User: Which surface of the target does the binder cover? The target is a type II toxin-antitoxin system RelE/ParE family toxin from Verrucomicrobiota, possibly just one domain, and the binder is a 91-residue minibinder.

Target: MDKVSRYRPVFADSAVAFFVSLSRRRQIRLLDRARELAADPFLVPDLTSTDADGRIISHLLTDGFVFDYWVDHAARVLAITDITDAD

Starting binder: MLVLLLFLRVKLLKELKFPDIRNPDDYITVHFFFAEDDDDDLFLMAIYEIKDRTYIYIAFIESEEEFEEEKEELVEEYDEEFKENNYRRVR

Predicted starting complex, target first:
């Protein structure tokens, strides 16, 4: 099987809470940006930090959102742990 | 279960179990919600927990038929994903 596995964007509780608080137009934009991020899981983020468990968290500002995420290559998911409104 | 489900009107709830091959009493449960928010947007959420991490997938959908189609596609992806931890869907 030579099919390239794609990554799924997945969200933590706080990111979903932020999502459901948005208008439909912003919800569409957020999911589009998350899908784009998952489609390029090796994209260099704007910066990184280390969480309390020692995991490296990527931070990327795009389309007025700051995505905090990490990539689980074994599970092929891009795990978005938080989203902040940059505007 | 997530508190944020209190903010949604759930139209349909489904769940599927992926038991461990060696210990069928140990399994992963995926909860699929067909849901509507206050603005009447319809979407699918798929929620599961593995090794103390919660994973939530979200997609806009337009009908129950589309929910079933998306769910079936996700199940195939979960079959592949969970086998790395020796879990297999029971038919």
């Amino acid at each position: 099987m030579d099919k390239v596995s794609r990554y799924r964007p997945v969200f933590a509780d706080s990111a979903v809470a932020f999502f459901v608080s948005l208008s439909r137009r912003r919800q569409i934009r957020l999911l589009d940006r998350a899908r784009e991020l998952a489609a390029d899981p090796f994209l260099v983020p704007d910066l990184t930090s280390t969480d309390a468990d020692g995991r490296i968290i990527s931070h990327l500002l795009t389309d007025g959102f700051v995505f905090d995420y990490w990539v689980d290559h074994a599970a092929r998911v891009l795990a978005i742990t938080d989203i902040t409104d940059a505007d | 279960m997530l508190v944020l489900l209190l903010f949604l009107r759930v139209k349909l709830l489904k769940e599927l179990k992926f038991p461990d091959i060696r210990n069928p009493d140990d399994y992963i449960t995926v909860h699929f919600f067909f849901a509507e928010d206050d603005d009447d947007d319809l979407f699918l959420m798929a929620i599961y927990e593995i090794k103390d991490r919660t994973y939530i997938y979200i997609a806009f959908i337009e009908s129950e038929e589309e929910f079933e189609e998306e769910k079936e596609e996700l199940v195939e992806e979960y079959d592949e994903e969970f086998k790395e931890n020796n879990y297999r869907r029971v038919r």

Model: It covers the target's strand from Arg8 to Phe11 and a helical patch including Val16, Phe19, Ile28 and Leu31, bordered by arginines. All structures and binding outcomes here are computed, not measured. Each round is compared with the parent, the best design so far, which stays until a variant beats it.

User: What does L2N/Y55V do?

Model: It is predicted to impair binding severely. Binder Leu2 in the first helix touches target Asp13, and Tyr55 in the fourth strand rests on target Val10. Both replacements remove nonpolar surface, but the variant has no reliable pose to explain the loss.

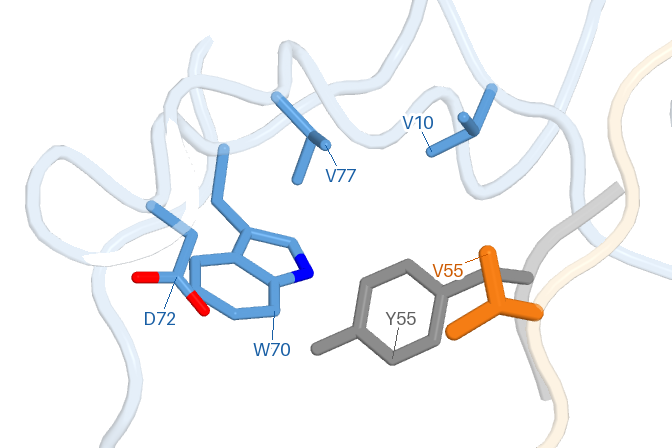
Y55V overlaid on the parent's pose near target Val10, Trp70, Asp72 and Val77, with the old side chain gray, the new orange and target residues blue. Here and below, any dashes link polar atoms that lie close in one sampled model; the text counts only contacts that most of the models share.

User: And Y48Q/R53G?

Model: Predicted binding is essentially unchanged. Binder position 48, in the third strand, only grazes the target with either side chain. Glycine removes binder Arg53's positive charge from beside target Arg55, with no net benefit.

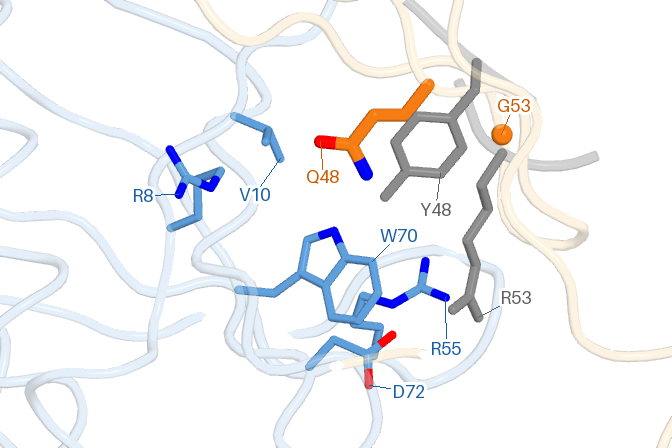
Y48Q/R53G with target Arg8, Val10, Arg55, Trp70 and Asp72.

User: How does L4K/Y55V fare?

Model: The pair is predicted to destabilize the complex, again leaving the pose uncertain. Lysine puts a charge where binder Leu4 meets nonpolar target Val16. Both losing variants share Y55V, which suggests the tyrosine matters without isolating it.

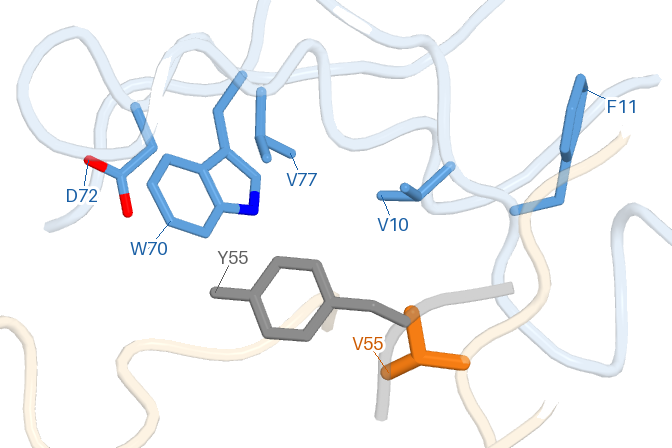
Y55V with target Val10, Phe11, Trp70, Asp72 and Val77.

User: What about R53A/E70K/E81H?

Model: The complex is predicted to be about as stable as before. In the binder's second helix, position 81 trades a salt bridge with target Arg8 for packing on Ala75 and Arg76 and a hydrogen bond to Ala75's backbone, perhaps an even exchange. Binder Ala53 and Lys70 make no lasting contact.

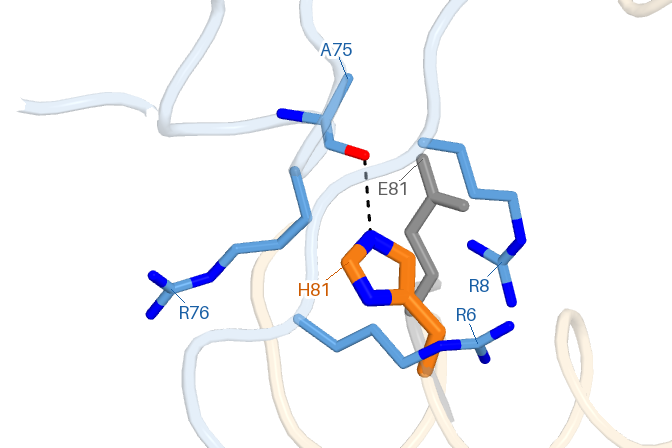
E81H with target Arg6, Arg8, Ala75 and Arg76, the old binder overlaid on the new pose.

User: And L2R/D39N/R53A?

Model: Predicted binding hardly moves. Binder position 2 lets go of target Asp13, loop position 39 stays out of contact, and removing the repulsion from target Arg55 again brings no net gain.

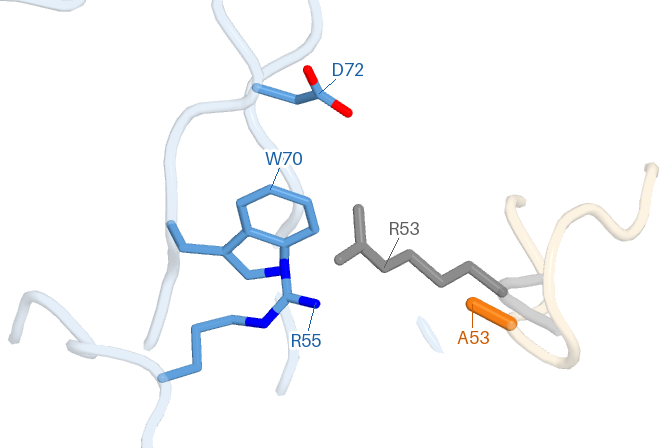
R53A with target Arg55, Trp70 and Asp72.

User: What comes of F60I/E81H/N85L?

Model: It is predicted to boost binding greatly and becomes the parent. Binder Ile60, in the fourth strand, keeps phenylalanine's contacts with target Phe19, Gln27, Ile28 and Leu31 and adds Arg24, so a compact, branched side chain may fit better. Binder Leu85 covers target Ala75, which asparagine did not, and His81 again engages Ala75 and Arg76. E81H has already appeared in a neutral variant, hinting that the other two or the combination matter.

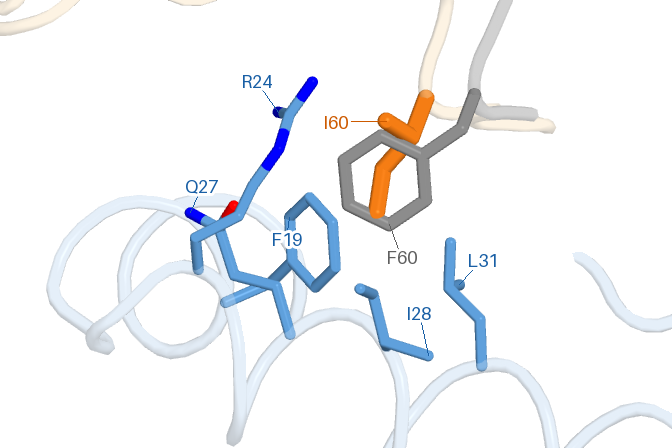
F60I with target Phe19, Arg24, Gln27, Ile28 and Leu31.

User: What does K51G/E84D do?

Model: This pair is predicted to stabilize the complex and is carried forward. Binder Glu84 forms a salt bridge with target Arg76 but lies near the acidic Asp2. The shorter aspartate avoids that repulsion and makes a backbone hydrogen bond with Arg76. Loop position 51 makes no steady contact either way. Binder Val3 and Leu6 also settle onto target Val16, so the source of the gain is unclear.

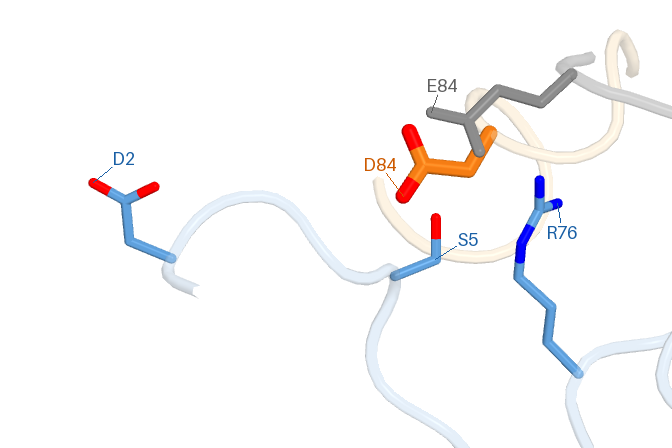
E84D with target Asp2, Ser5 and Arg76.

User: And L6W/F43Y/D84V?

Model: Predicted binding is sharply diminished. Binder Trp6 loses leucine's hold on target Val16 and Ala17, perhaps through bulk, and Val84 loses the bond to Arg76. Binder Tyr43, in the third strand, still touches target Phe19 and hydrogen-bonds to Gln27, but the whole pose shifts.

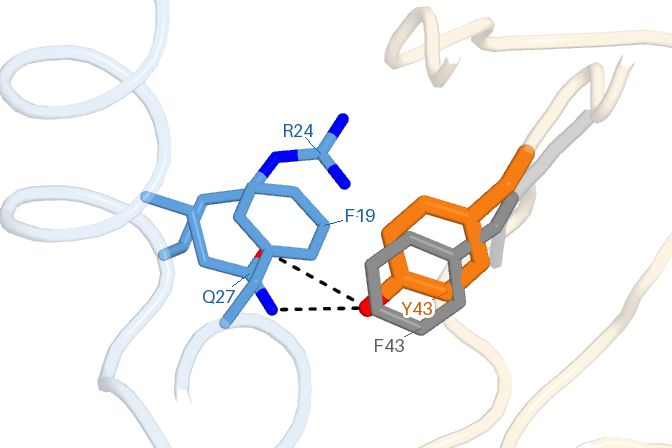
F43Y with target Phe19, Arg24 and Gln27.

User: How about I61A/E62D/H81N?

Model: These replacements are predicted to impair binding. The binder loop at 61 and 62 loses both a backbone hydrogen bond and a salt bridge to target Arg24, aspartate perhaps being too short. Binder Asn81 gives up histidine's contacts with target Ala75 and Arg76, so two edges of the site loosen together.

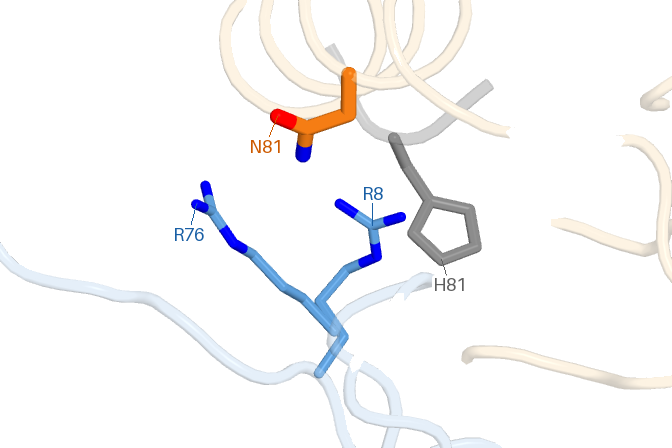
H81N with target Arg8 and Arg76, the old binder overlaid on the new pose.

User: What happens with V3F/R53E/I61W?

Model: The complex is predicted to be strongly destabilized. Binder Glu53 turns repulsion from target Arg55 into a salt bridge, but Phe3 loses valine's contacts with target Asp13 and Val16, and Trp61 loses the backbone bond to Arg24. The large rings may fit too poorly for one charge pair to compensate.

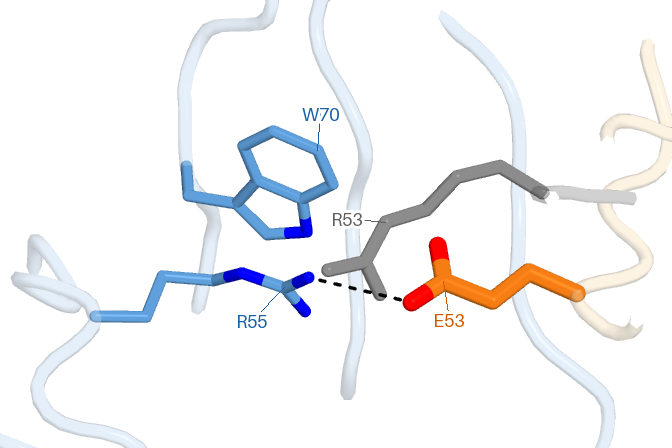
R53E with target Arg55 and Trp70.

User: And F43Y/N86G?

Model: It is predicted to diminish binding greatly. Binder Tyr43 keeps its packing on target Phe19 and Gln27 and adds a hydrogen bond to Gln27, yet binder Val3 and Leu6 leave target Val16. Position 86 has no steady contact. The hydroxyl may be awkward to bury, or glycine may weaken the second helix; the contacts do not settle it.

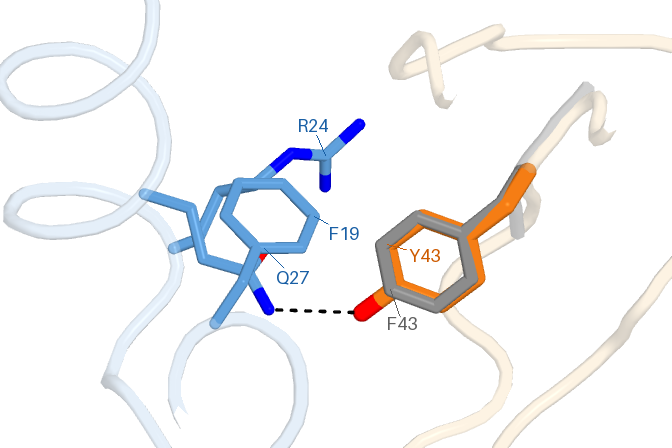
F43Y with target Phe19, Arg24 and Gln27.

User: What does L6W/I61Q/E77W do?

Model: Binding is predicted to be badly impaired. Binder Trp77, in the second helix, spreads over target Arg6, Arg8, Arg76 and Val77 but sacrifices glutamate's salt bridge and backbone bond with Arg8. Binder Trp6 again misses target Val16, Gln61 only brushes Arg24, and the pose moves.

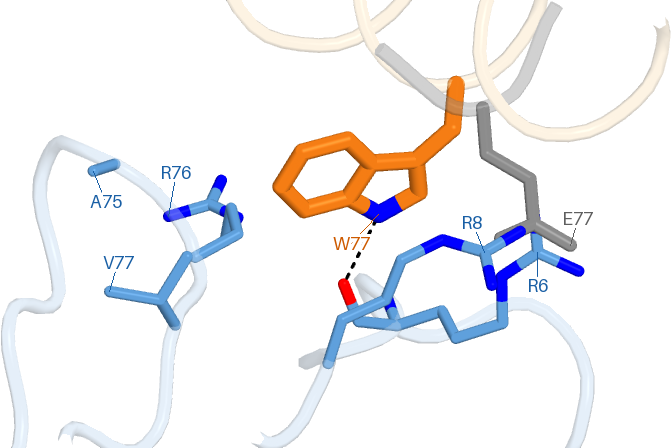
E77W with target Arg6, Arg8, Ala75, Arg76 and Val77, the old binder overlaid on the new pose.

User: And L42I/Y57F/E77D?

Model: The set is predicted to destabilize the complex severely. Binder Asp77 pairs with target Arg6 and Arg8, Phe57 lies against Arg8 and Pro9, and Ile42 loses only a faint touch on Arg24. Those contacts explain little, but the binder shifts, pulling its Leu6 off target Val16 and its Phe43 off Phe19.

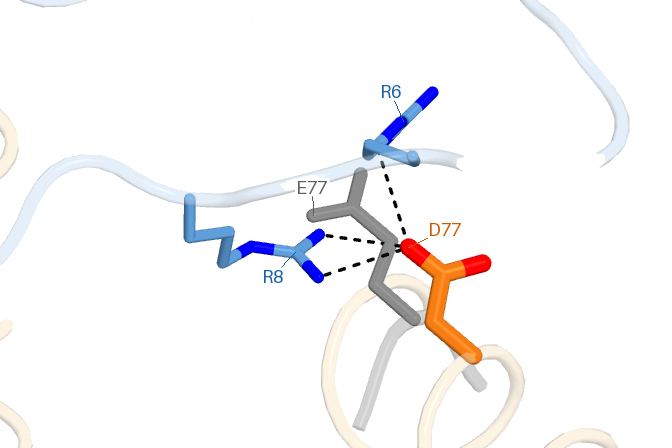
E77D with target Arg6 and Arg8, the old binder overlaid on the new pose.

User: How does F7I/I50M/I61R fare?

Model: It is predicted to impair binding heavily. Binder Ile7 still reaches target Val20, but Met50 in the third strand largely loses isoleucine's contact with Ala75. Binder Arg61 loses the backbone bond to target Arg24, possibly because the two positive charges repel.

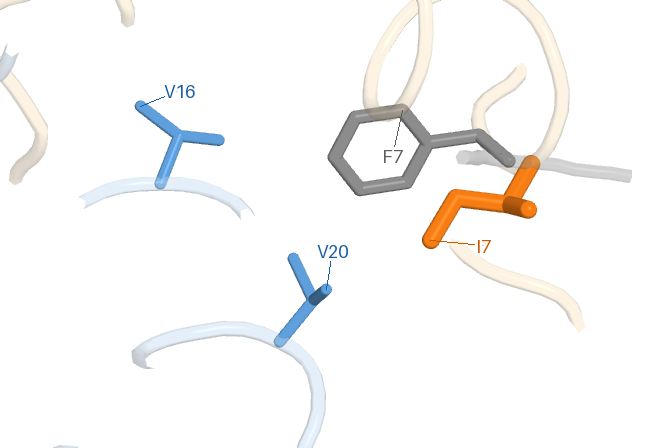
F7I with target Val16 and Val20.

User: What about F7I/D37N/F43L?

Model: Predicted binding is greatly diminished. Binder Ile7 again holds target Val20, and Asn37 in the second strand gains a hydrogen bond to Gln27. However, Leu43 loses the ring's packing on target Phe19 and Gln27, and the pose shifts. Leucine may be too small to fill that space.

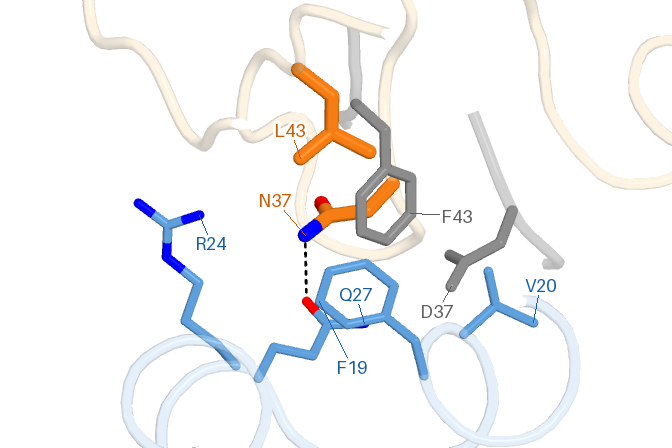
F43L/D37N with target Phe19, Val20, Arg24 and Gln27.

User: And I60L/I61M/E62F?

Model: Together they are predicted to destabilize the complex greatly. Binder Leu60 keeps target Phe19, Ile28 and Leu31 but loses Arg24 and Gln27, suggesting that shape matters as well as hydrophobicity. Binder Met61 drops the backbone bond to target Arg24, and Phe62 merely leans on that arginine where glutamate made a salt bridge.

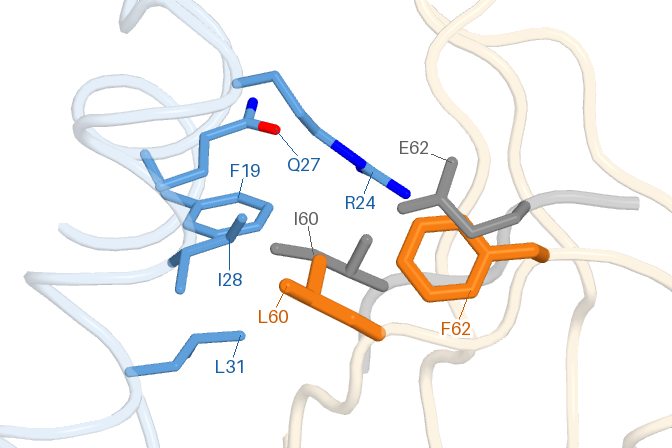
I60L/E62F with target Phe19, Arg24, Gln27, Ile28 and Leu31.

User: What comes of L42T/I56F/H81F?

Model: It is predicted to diminish binding sharply. Binder Phe56, in the fourth strand, keeps the backbone pairing with target Phe11 and adds contact with Asp13, while Thr42 gains a backbone bond to Arg24. Binder Phe81 lacks histidine's ring nitrogens and loses the hydrogen bond to target Ala75. The pose shifts, possibly from crowding at 56.

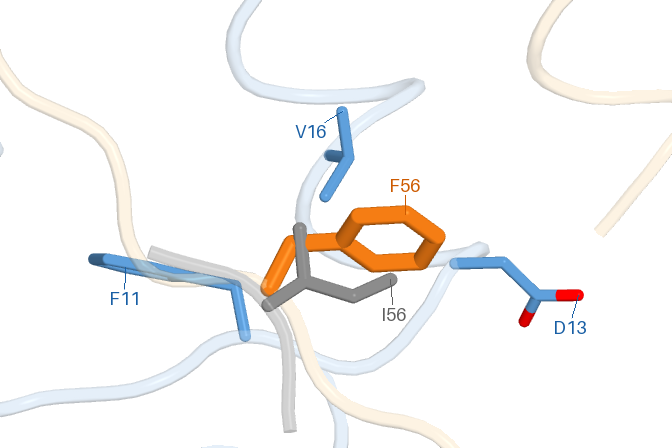
I56F with target Phe11, Asp13 and Val16.

User: And K11I/I56A/Y57E?

Model: This is predicted to improve binding and becomes the parent. Binder Glu57 forms a salt bridge with target Arg8, where tyrosine only grazed Pro9. Binder Ala56 keeps the backbone pairing with target Phe11 but releases Val16, which binder Phe7 now touches. Ile11, in the first strand, makes no steady contact. The new charge pair is a plausible contributor, though it is not isolated.

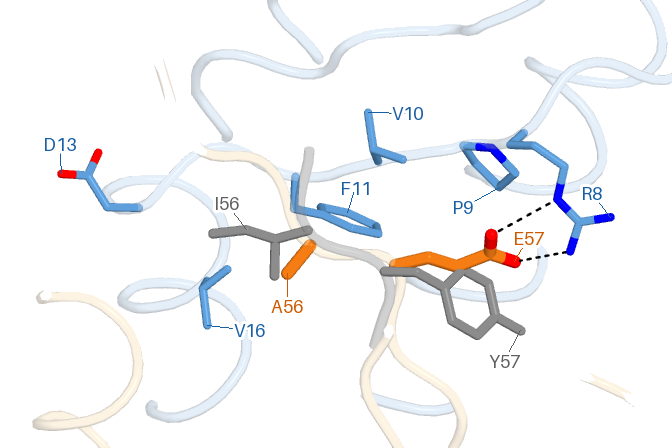
I56A/Y57E with target Arg8, Pro9, Val10, Phe11, Asp13 and Val16.

User: What does R22W/D84N do?

Model: The pair is predicted to impair binding. In this parent, binder loop residue Arg22 forms a salt bridge with target Asp72, and binder Asp84 forms one with target Arg76. Both vanish, and tryptophan's new contact with target Ala74 apparently cannot replace them.

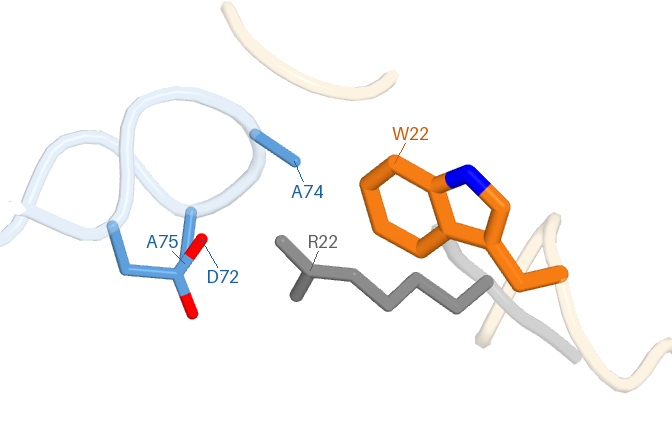
R22W with target Asp72, Ala74 and Ala75.

User: Which design is best overall?

Model: The one carrying K11I/K51G/I56A/Y57E/F60I/E81H/E84D/N85L, which is predicted to bind far better than the start, with a confidently modelled interface.

Final binder: MLVLLLFLRVILLKELKFPDIRNPDDYITVHFFFAEDDDDDLFLMAIYEIGDRTYAEIAIIESEEEFEEEKEELVEEYDEHFKDLNYRRVR

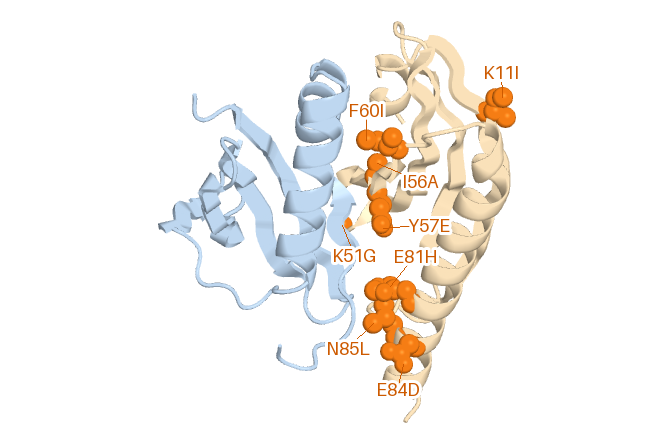
The final complex, target pale blue and binder pale orange, with side chains that differ from the start as orange spheres.

User: So what does this target want from a binder?

Model: The predictions favor a binder strand that pairs with target Phe11 through the backbone at 56, where alanine suffices, flanked by Tyr55 over target Val10 and Ile58 against Phe11, Val16 and Phe19. The target's helical patch suits well-fitted nonpolar side chains: binder Ile60 against Phe19, Ile28 and Leu31, Phe43 on Phe19, and Val3, Leu6 and Phe7 around Val16.

At the rim they favor complementary charges, with binder Glu57 and Glu77 at target Arg8, Asp84 at Arg76 and Arg22 at Asp72. Binder His81 and Leu85 cover target Ala75, and Ile61 holds Arg24 through a backbone bond.

They disfavor large rings at binder positions 3, 6 and 56, replacing Phe43, Tyr55 or Ile61, and giving up the rim's salt bridges. Since replacements always come in groups, these preferences are inferences.